# Side-chain swaps in a minibinder against the sulfurtransferase TusA

The binder covered a mostly helical face of TusA, a sulfurtransferase from Succinivibrionaceae. Two phenylalanines, a leucine, an alanine and a methionine made up a hydrophobic patch there, bordered by a proline and by charged arginine, lysine and aspartate side chains.

Target sequence: METLKIDATGLSCPEPLTLLRNAIRKADNGQVIEILSDDPVSLRDIPAFCNFMKHELLSMPTEESPNLFIIKKTASR

Starting binder, 87 residues: NNAPAPFSKRGRRRRRIRRLLLAVARRLLRVLRREGDSRLYTRARVIYLVVEDEEEIRAGVEALREIEREASPEVRRMIRRFLREIQ

Backbone model:
């Protein structure tokens, strides 16, 4: 089980979301994706994307892991 | 045989629904921003930015049904019109 890692730091809306979406399309069901984004819009866009596509948002950025989002791809329905 | 032609009747219907979906999402962005509903605005924004393939179109239509249940009368009317147009 391999984690997909995306470095979107320095990129602005809509590029971090585009990278995440493309990674999700290529990921296996159950695969974990880690994305780094320092764009403040990602704090709203990434959770909304996960809700929209019904993927699991495992983690938002914390003081210990700034800019880091962790998502798990769930089965498409 | 196997795969339908890219310009089949199903393909044209899908492209029409996608076009209508993106159009209503774009209009919703203006209204939702004016109403100050940042949560619904973000949901409409994600639809507008993400939707391309059939799965995303289905997710976008469903997301609009969810927005409708929480929306103002103006936004609700806009979404209902869209839903009638894609039947």
């Amino acid at each position: 089980m391999e984690t997909l890692k995306i470095d979107a730091t320095g990129l602005s809306c809509p590029e971090p979301l585009t990278l995440l979406r493309n990674a999700i399309r290529k990921a296996d069901n159950g695969q974990v994706i880690e994305i780094l984004s320092d764009d403040p819009v990602s704090l709203r866009d990434i959770p909304a994307f996960c809700n929209f596509m019904k993927h699991e948002l495992l983690s938002m950025p914390t003081e210990e892991s700034p800019n880091l989002f962790i998502i798990k791809k769930t089965a498409s329905r | 045989n196997n795969a339908p032609a890219p310009f089949s009747k199903r393909g044209r219907r899908r492209r029409r629904i996608r076009r209508l979906l993106l159009a209503v999402a774009r209009r919703l962005l203006r209204v939702l921003r004016r109403e100050g509903d940042s949560r619904l605005y973000t949901r409409a924004r994600v639809i507008y930015l993400v939707v391309e393939d059939e799965e995303e179109i289905r997710a976008g239509v469903e997301a609009l049904r969810e927005i409708e249940r929480e929306a103002s009368p103006e936004v609700r009317r806009m979404i209902r019109r869209f839903l009638r147009e894609i039947q």

All structures and binding effects described here were computed, and none was measured.

The binder laid helix 2, helix 3 and their connecting loop against this face. Each variant was made from the best design so far, called the reference, and compared with it.

## Arg43→His, Val46→Leu and Val51→Leu

In the starting binder, Val46 of helix 2 sat against target Ala48, Phe49 and Phe52. Arg43 grazed target Asn51, and Val51 in the loop leaned on target Phe52. The predicted verdict on swapping all three was a large loss.

The model found no reliable placement for this variant. Leucine may have been too long for the space at position 46, although that swap was never made alone.

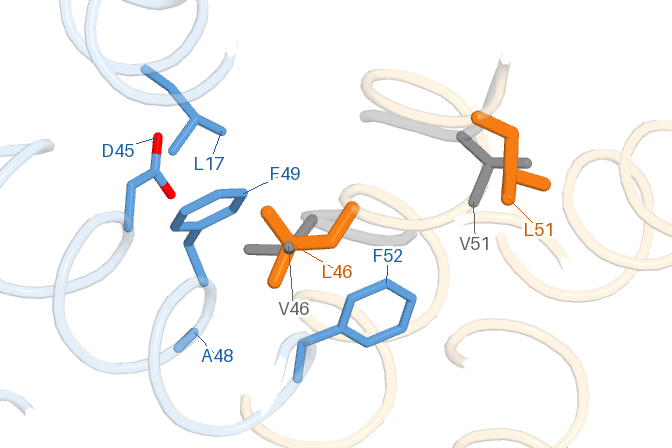
Val46→Leu and Val51→Leu near target Ala48, Phe49 and Phe52, with old side chains in gray, new ones in orange and target residues in blue. Only one of the repeated predictions is pictured each time, with dashes for its possible hydrogen bonds; the text counts only contacts that most of the models share.

## Val51→Met, Asp53→Ala and Ala59→Leu

Binder Val51 and, on helix 3, Ala59 both touched target Phe52, while Asp53 in the loop formed a salt bridge with target Arg25. Upon these swaps, the complex was predicted to form far less readily.

Met51 kept its contact and Leu59 reached target Phe52, Met53 and Arg77. Binder Glu54 took over the bridge to Arg25. However, binder Val50 no longer packed against target Leu17 and Arg21, and binder Glu52 lost its bridge to Arg21. Those losses probably outweighed the new contacts.

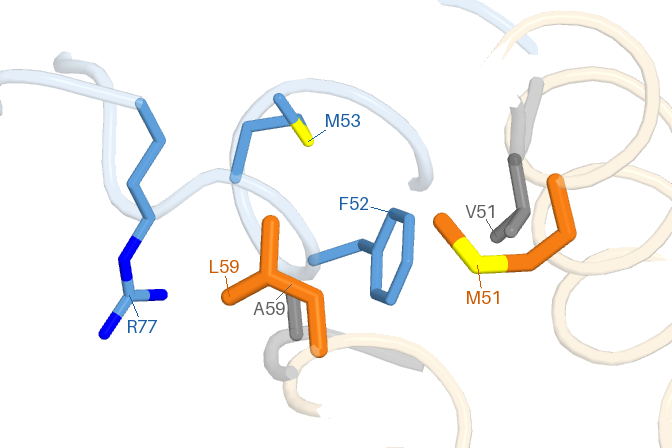
Ala59→Leu and Val51→Met beside target Phe52, Met53 and Arg77.

## Ala59→Met and Gly60→Ile

These two small helix 3 residues faced target Phe52, the alanine resting on it and the glycine only brushing it. In silico, the variant's affinity fell far below that of the reference.

No trustworthy complex emerged. Two bulky neighbours may have left helix 3 too little room to settle over the ring.

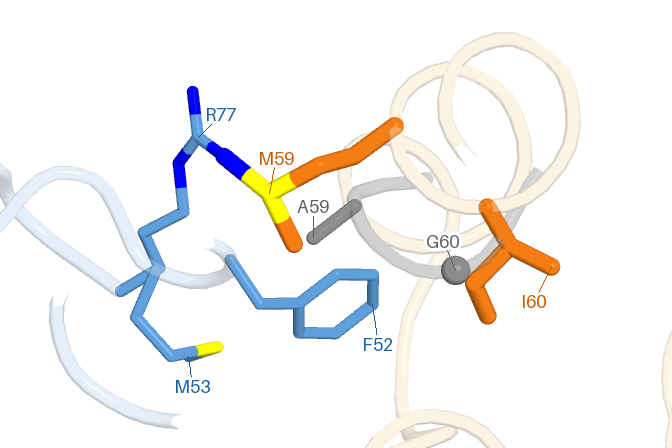
Ala59→Met and Gly60→Ile with target Phe52, Met53 and Arg77.

## Glu52→Asp and Glu56→Lys

Binder Glu52 in the loop and Glu56 on helix 3 both paired with target Arg21, and Glu56 also lay against target Met53. When the swaps were introduced, we saw much looser predicted binding.

The binder had no dependable position. One acid had been shortened and the other reversed in charge, and a lysine facing the target's arginines seemed the likelier problem.

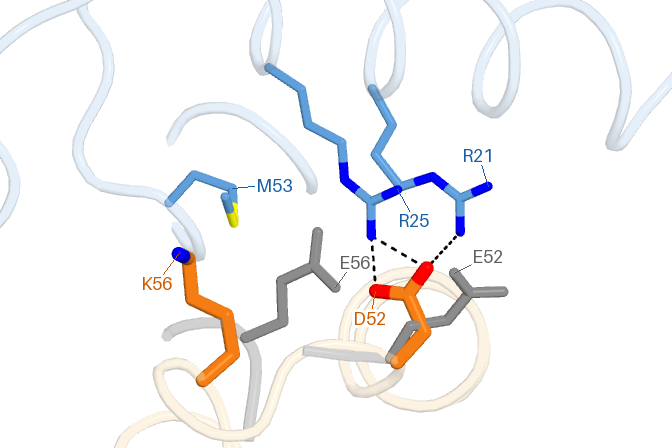
Glu56→Lys and Glu52→Asp near target Arg21, Arg25 and Met53.

## Leu49→Phe, Val50→Glu and Glu55→Leu

At the end of helix 2, Leu49 covered target Pro14 and Leu17. Val50 nestled among target Leu17, Arg21, Phe49 and Phe52, with a backbone hydrogen bond to Arg21. Glu55 on helix 3 touched target Met53 and hydrogen-bonded to target Ser76. The computed verdict was a heavy loss.

The binder adopted a different pose, with its new phenylalanine on target Leu17, Ala48, Phe49 and Phe52. Glu50 touched target Phe52 and made a backbone hydrogen bond to target Arg77, while Leu55 had no lasting partner. Burying a carboxylate is costly, so the phenylalanine may have displaced it from the hydrophobic patch.

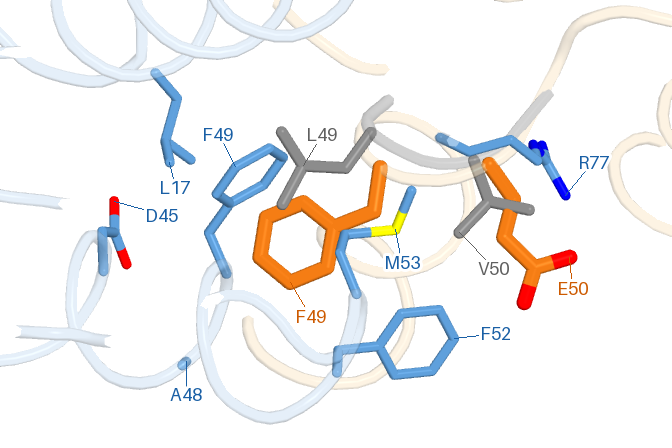
Leu49→Phe and Val50→Glu with target Leu17, Phe49, Phe52 and Arg77, the old binder laid onto the new pose.

## Thr42→Glu and Ala63→Tyr

Thr42 on helix 2 lay against target Arg44, and Ala63 on helix 3 against target Phe52. With both replaced, the modelled complex formed much less readily.

Glu42 gained a salt bridge to Arg44 but also came close to target Asp45. Tyr63 stayed on Phe52 and added a hydrogen bond to target Asn51. Repulsion between the two acids was a plausible cause, though the tyrosine could not be cleared.

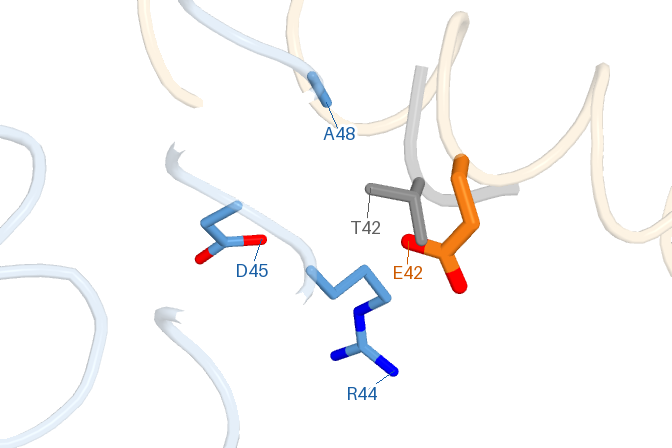
Thr42→Glu beside target Arg44, Asp45 and Ala48.

## Val50→Leu, Glu56→Gln and Ala59→Ile

Binder Val50 sat in the hydrophobic patch, Glu56 bridged to target Arg21, and Ala59 met target Phe52. The variant's computed affinity declined steeply relative to the reference.

The model could not dock it with any certainty. Each swap was chemically modest, but together they removed a charge and enlarged two packed side chains, perhaps more than the interface could absorb.

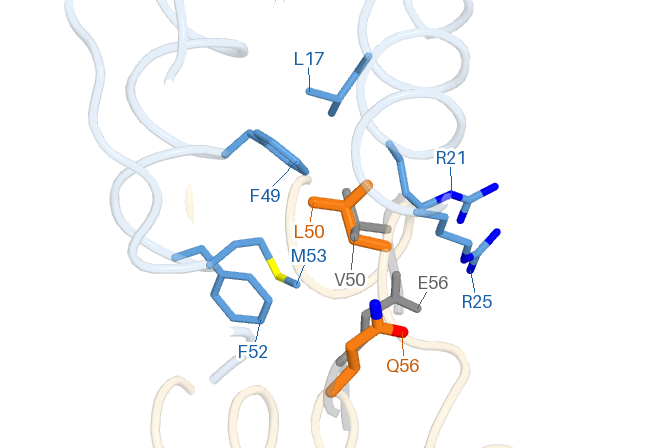
Val50→Leu and Glu56→Gln among target Leu17, Arg21, Arg25, Phe49 and Phe52.

## Arg39→Asp and Glu62→Arg

Neither Arg39 on helix 2 nor Glu62 on helix 3 made a persistent contact with the target. Reversing both charges gave tighter predicted binding, and this variant became the reference.

Asp39 still had no partner, and Arg62 approached target Lys54, a like charge. These contacts did not explain the gain.

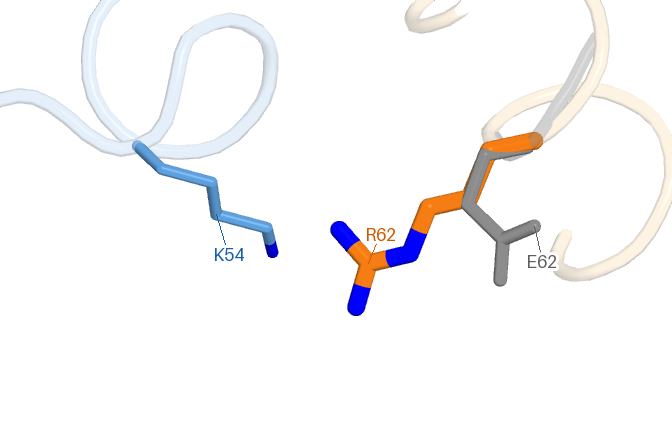
Glu62→Arg next to target Lys54.

## Glu55→Gln, Arg58→Trp and Arg62→Glu

Along helix 3 of the new reference, Glu55 engaged target Met53 and Ser76, Arg58 skimmed target Arg77, and Arg62 lay near target Lys54. The prediction for this trio came out as a loss.

Gln55 kept Met53 but let go of Ser76, Trp58 hardly reached Arg77, and Glu62 had no stable contact. Binder Val46 picked up target Asp45. Restoring Glu62 may have undone the previous gain, but the other swaps could have contributed.

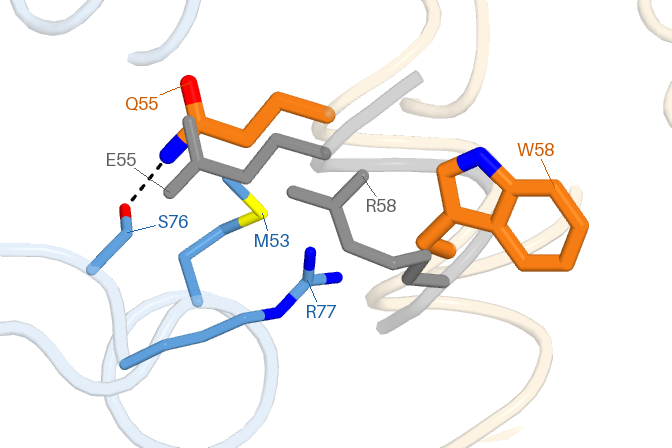
Glu55→Gln and Arg58→Trp near target Met53, Ser76 and Arg77.

## Val51→Ile and Arg58→Pro

In this reference, binder Val51 only brushed target Phe52, as Arg58 did target Arg77. Upon the two swaps, the complex was expected to form far less readily.

Ile51 settled onto Phe52 and binder Glu52 onto target Arg21, but binder Glu55 lost its packing against target Met53 and Ser76. Proline lacks the amide hydrogen that a helix uses, so it probably distorted the early part of helix 3.

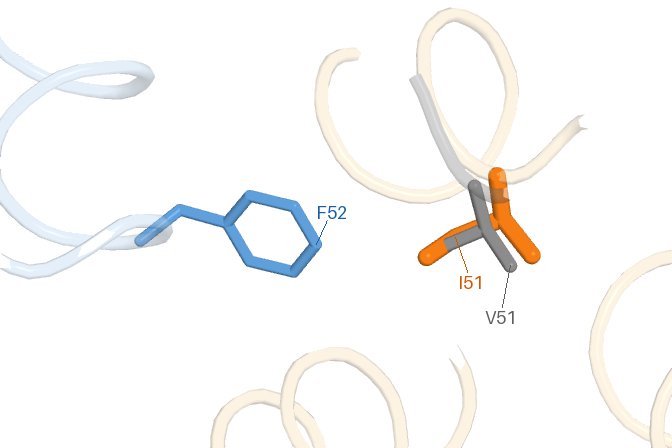
Val51→Ile beside target Phe52.

## Glu52→Val and Arg62→Ser

Binder Glu52 now formed its salt bridge with target Arg25, and Arg62 remained near target Lys54. In silico, this variant's affinity declined relative to the reference.

Val52 lay against target Arg21 but could form no salt bridge, and Ser62 made no lasting contact. Binder Arg45 gained target Cys13, while Glu55 stopped packing against target Ser76. Losing either the loop's acid or Arg62 could account for the result.

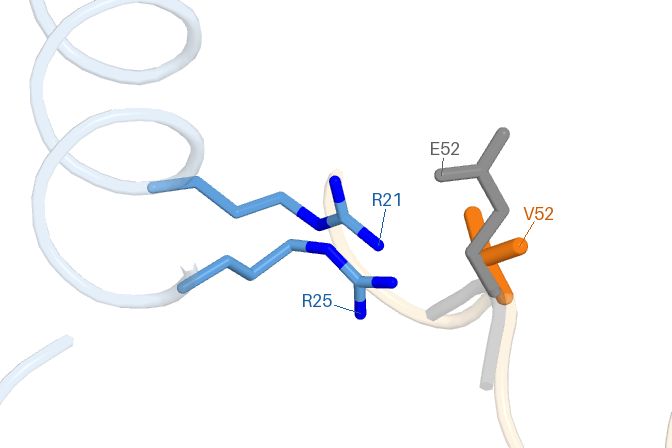
Glu52→Val with target Arg21 and Arg25.

## Leu49→Lys and Glu55→Val

Binder Leu49 rested on target Pro14 and Leu17, and Glu55 on target Met53 and Ser76. With these swaps in place, we saw far looser binding in the model.

Lys49 kept only Pro14, and Val55 lost the Ser76 hydrogen bond and scarcely met Met53, although binder Glu52 gained packing against target Arg21. A positive charge beside the hydrophobic patch may have hurt, as may valine's poor fit to a helix.

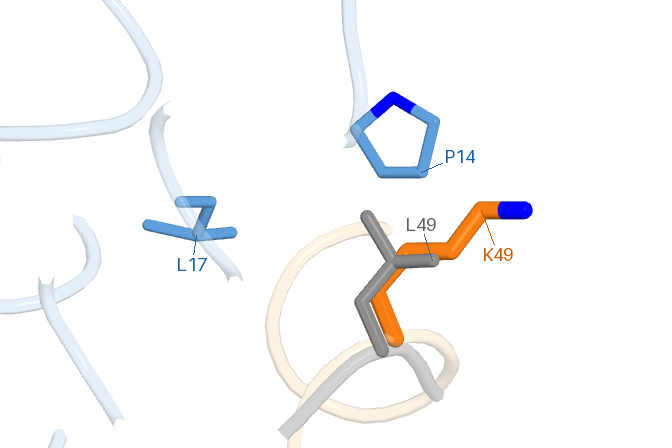
Leu49→Lys beside target Pro14 and Leu17.

## Val46→Glu and Gly60→Met

Binder Val46 was tucked against target Ala48, Phe49 and Phe52, and Gly60 lay just within reach of that last ring. The predicted verdict was a large loss.

No convincing bound arrangement was found. A glutamate at 46 would face nonpolar surface close to target Asp45, which seemed doubly unfavorable. Methionine at 60 may also have caused crowding.

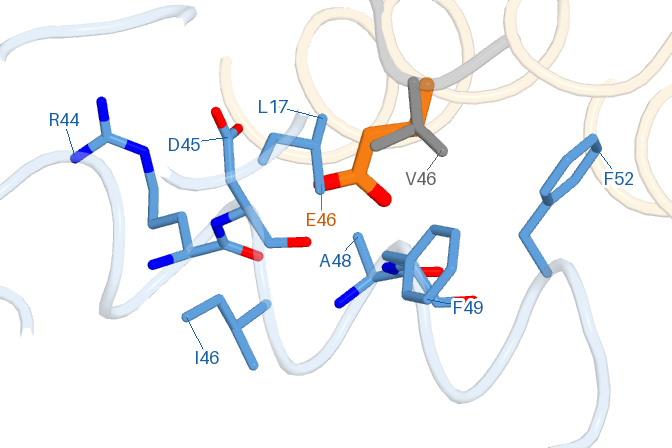
Val46→Glu, laid onto the earlier design's pose, near target Leu17, Asp45, Ala48, Phe49 and Phe52.

## Ala59→Phe and Ala63→Trp

These two alanines, a turn apart on helix 3, both touched target Phe52. Upon swapping them for aromatics, the modelled complex formed about as readily as before, and the reference was kept.

Both rings met Phe52, with Phe59 also reaching target Arg77 and Trp63 target Ala48 and Asn51. Meanwhile binder Ile47 lost Phe52, and Val50 lost target Leu17 and moved its backbone hydrogen bond from target Arg21 to Arg25. Bulk could therefore be accommodated here, but gains on helix 3 apparently came at the expense of helix 2.

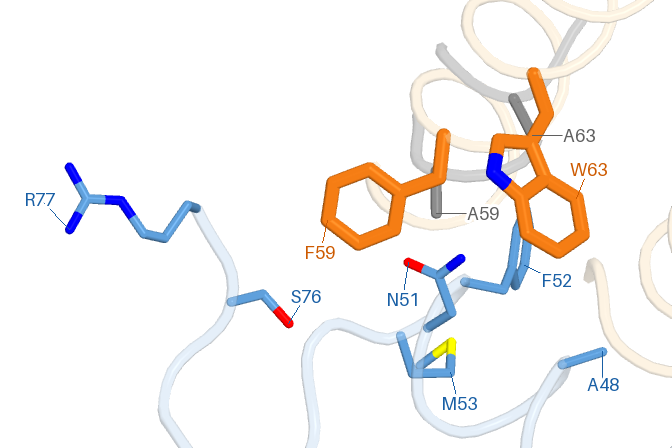
Ala59→Phe and Ala63→Trp with target Ala48, Asn51, Phe52 and Arg77.

## Ile47→Met, Leu49→Asn and Asp53→Glu

On helix 2, Ile47 touched target Phe52 and Leu49 touched target Pro14 and Leu17. Asp53 in the loop by now only grazed target Arg25. The variant's computed affinity improved over the reference, and all three swaps were carried forward.

Met47 stayed on Phe52, Asn49 kept only Pro14, and Glu53 remained marginal. Binder Val46 traded target Phe52 for Leu17 and Asp45, Glu52 lay against target Arg21, and Glu55 lost its packing on target Ser76. Helix 2 may have seated itself better, but no single swap could be credited.

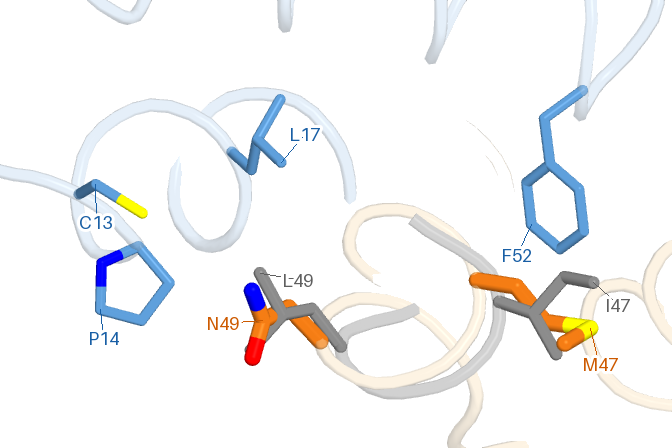
Leu49→Asn and Ile47→Met near target Cys13, Pro14, Leu17 and Phe52.

## Ser38→Trp and Asn49→Val

Ser38 on helix 2 had no regular partner, and Asn49 touched target Pro14. Introducing both swaps left predicted binding about steady, so the reference stood.

Trp38 found no partner either. Val49 reached target Leu17 as well as Pro14, and binder Val46 regained target Phe52. The lack of benefit suggested that position 49 did not need to be hydrophobic.

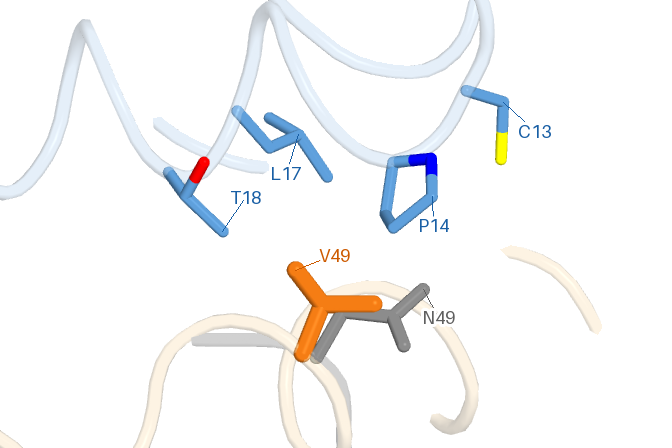
Asn49→Val beside target Cys13, Pro14, Leu17 and Thr18.

## Arg45→Pro and Glu56→Arg

Arg45 on helix 2 formed a salt bridge with target Asp45. Binder Glu56 bridged to target Arg25 and lay against target Arg21 and Met53. The computed verdict was a severe loss.

The variant could not be placed reliably. Both salt bridges had been made impossible, the proline probably disrupted helix 2, and Arg56 would have faced like charges.

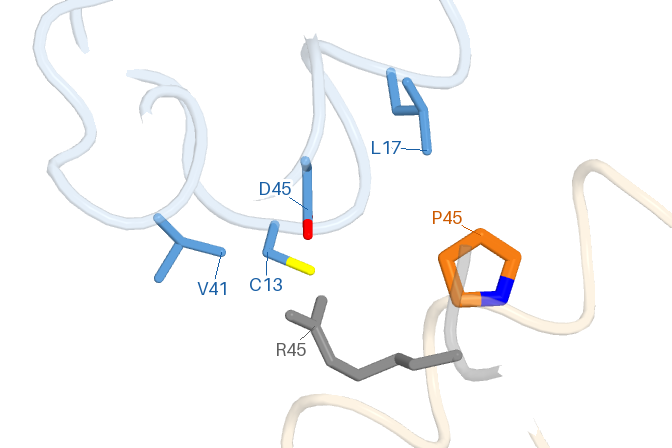
Arg45→Pro with target Cys13, Leu17, Val41 and Asp45.

## The final design and what TusA asks of a binder

The best design carried Arg39→Asp, Ile47→Met, Leu49→Asn, Asp53→Glu and Glu62→Arg. It was predicted to bind far better than the starting binder, with a confidently modelled interface.

Final sequence: NNAPAPFSKRGRRRRRIRRLLLAVARRLLRVLRREGDSDLYTRARVMYNVVEEEEEIRAGVRALREIEREASPEVRRMIRRFLREIQ

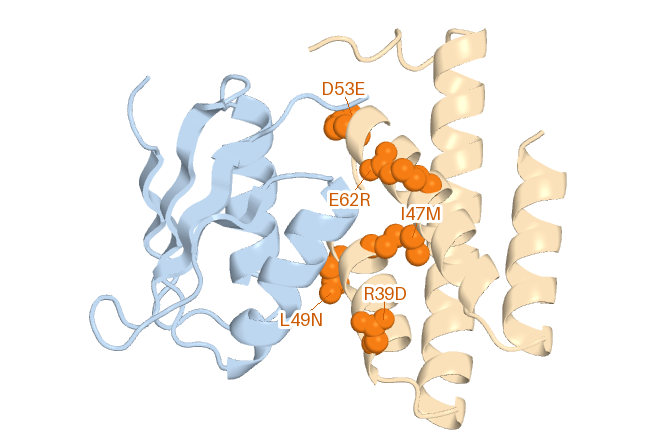
The whole final complex, with the target in pale blue, the binder in pale orange and the side chains that differ from the start as orange spheres.

The predictions favored a compact hydrophobic centre. Binder Val46 and Val50 together covered target Leu17, Ala48, Phe49 and Phe52, while Met47, Ala59 and Ala63 gathered around Phe52. Paired aromatics at 59 and 63 were tolerated without benefit. Position 49, beside target Pro14, accepted asparagine or valine.

Around that centre, they favored complementary charges: binder Glu52 and Glu56 facing target Arg21 and Arg25, binder Arg45 facing target Asp45, and binder Glu66 facing target Lys54. They also favored keeping Thr42 on target Arg44 and Glu55 on target Met53. Binder Arg62 was the exception to charge matching. In the final model it lay along target Lys54 and hydrogen-bonded to the backbone of target Phe52, and both variants that removed it fared worse.

The predictions disfavored variants with acids at binder positions 42, 46 or 50, leucine in place of either central valine, a replacement for Glu55 or Glu56, bulk at Gly60, or proline in either contacting helix. Because every variant combined swaps, these position-by-position preferences remain inferences.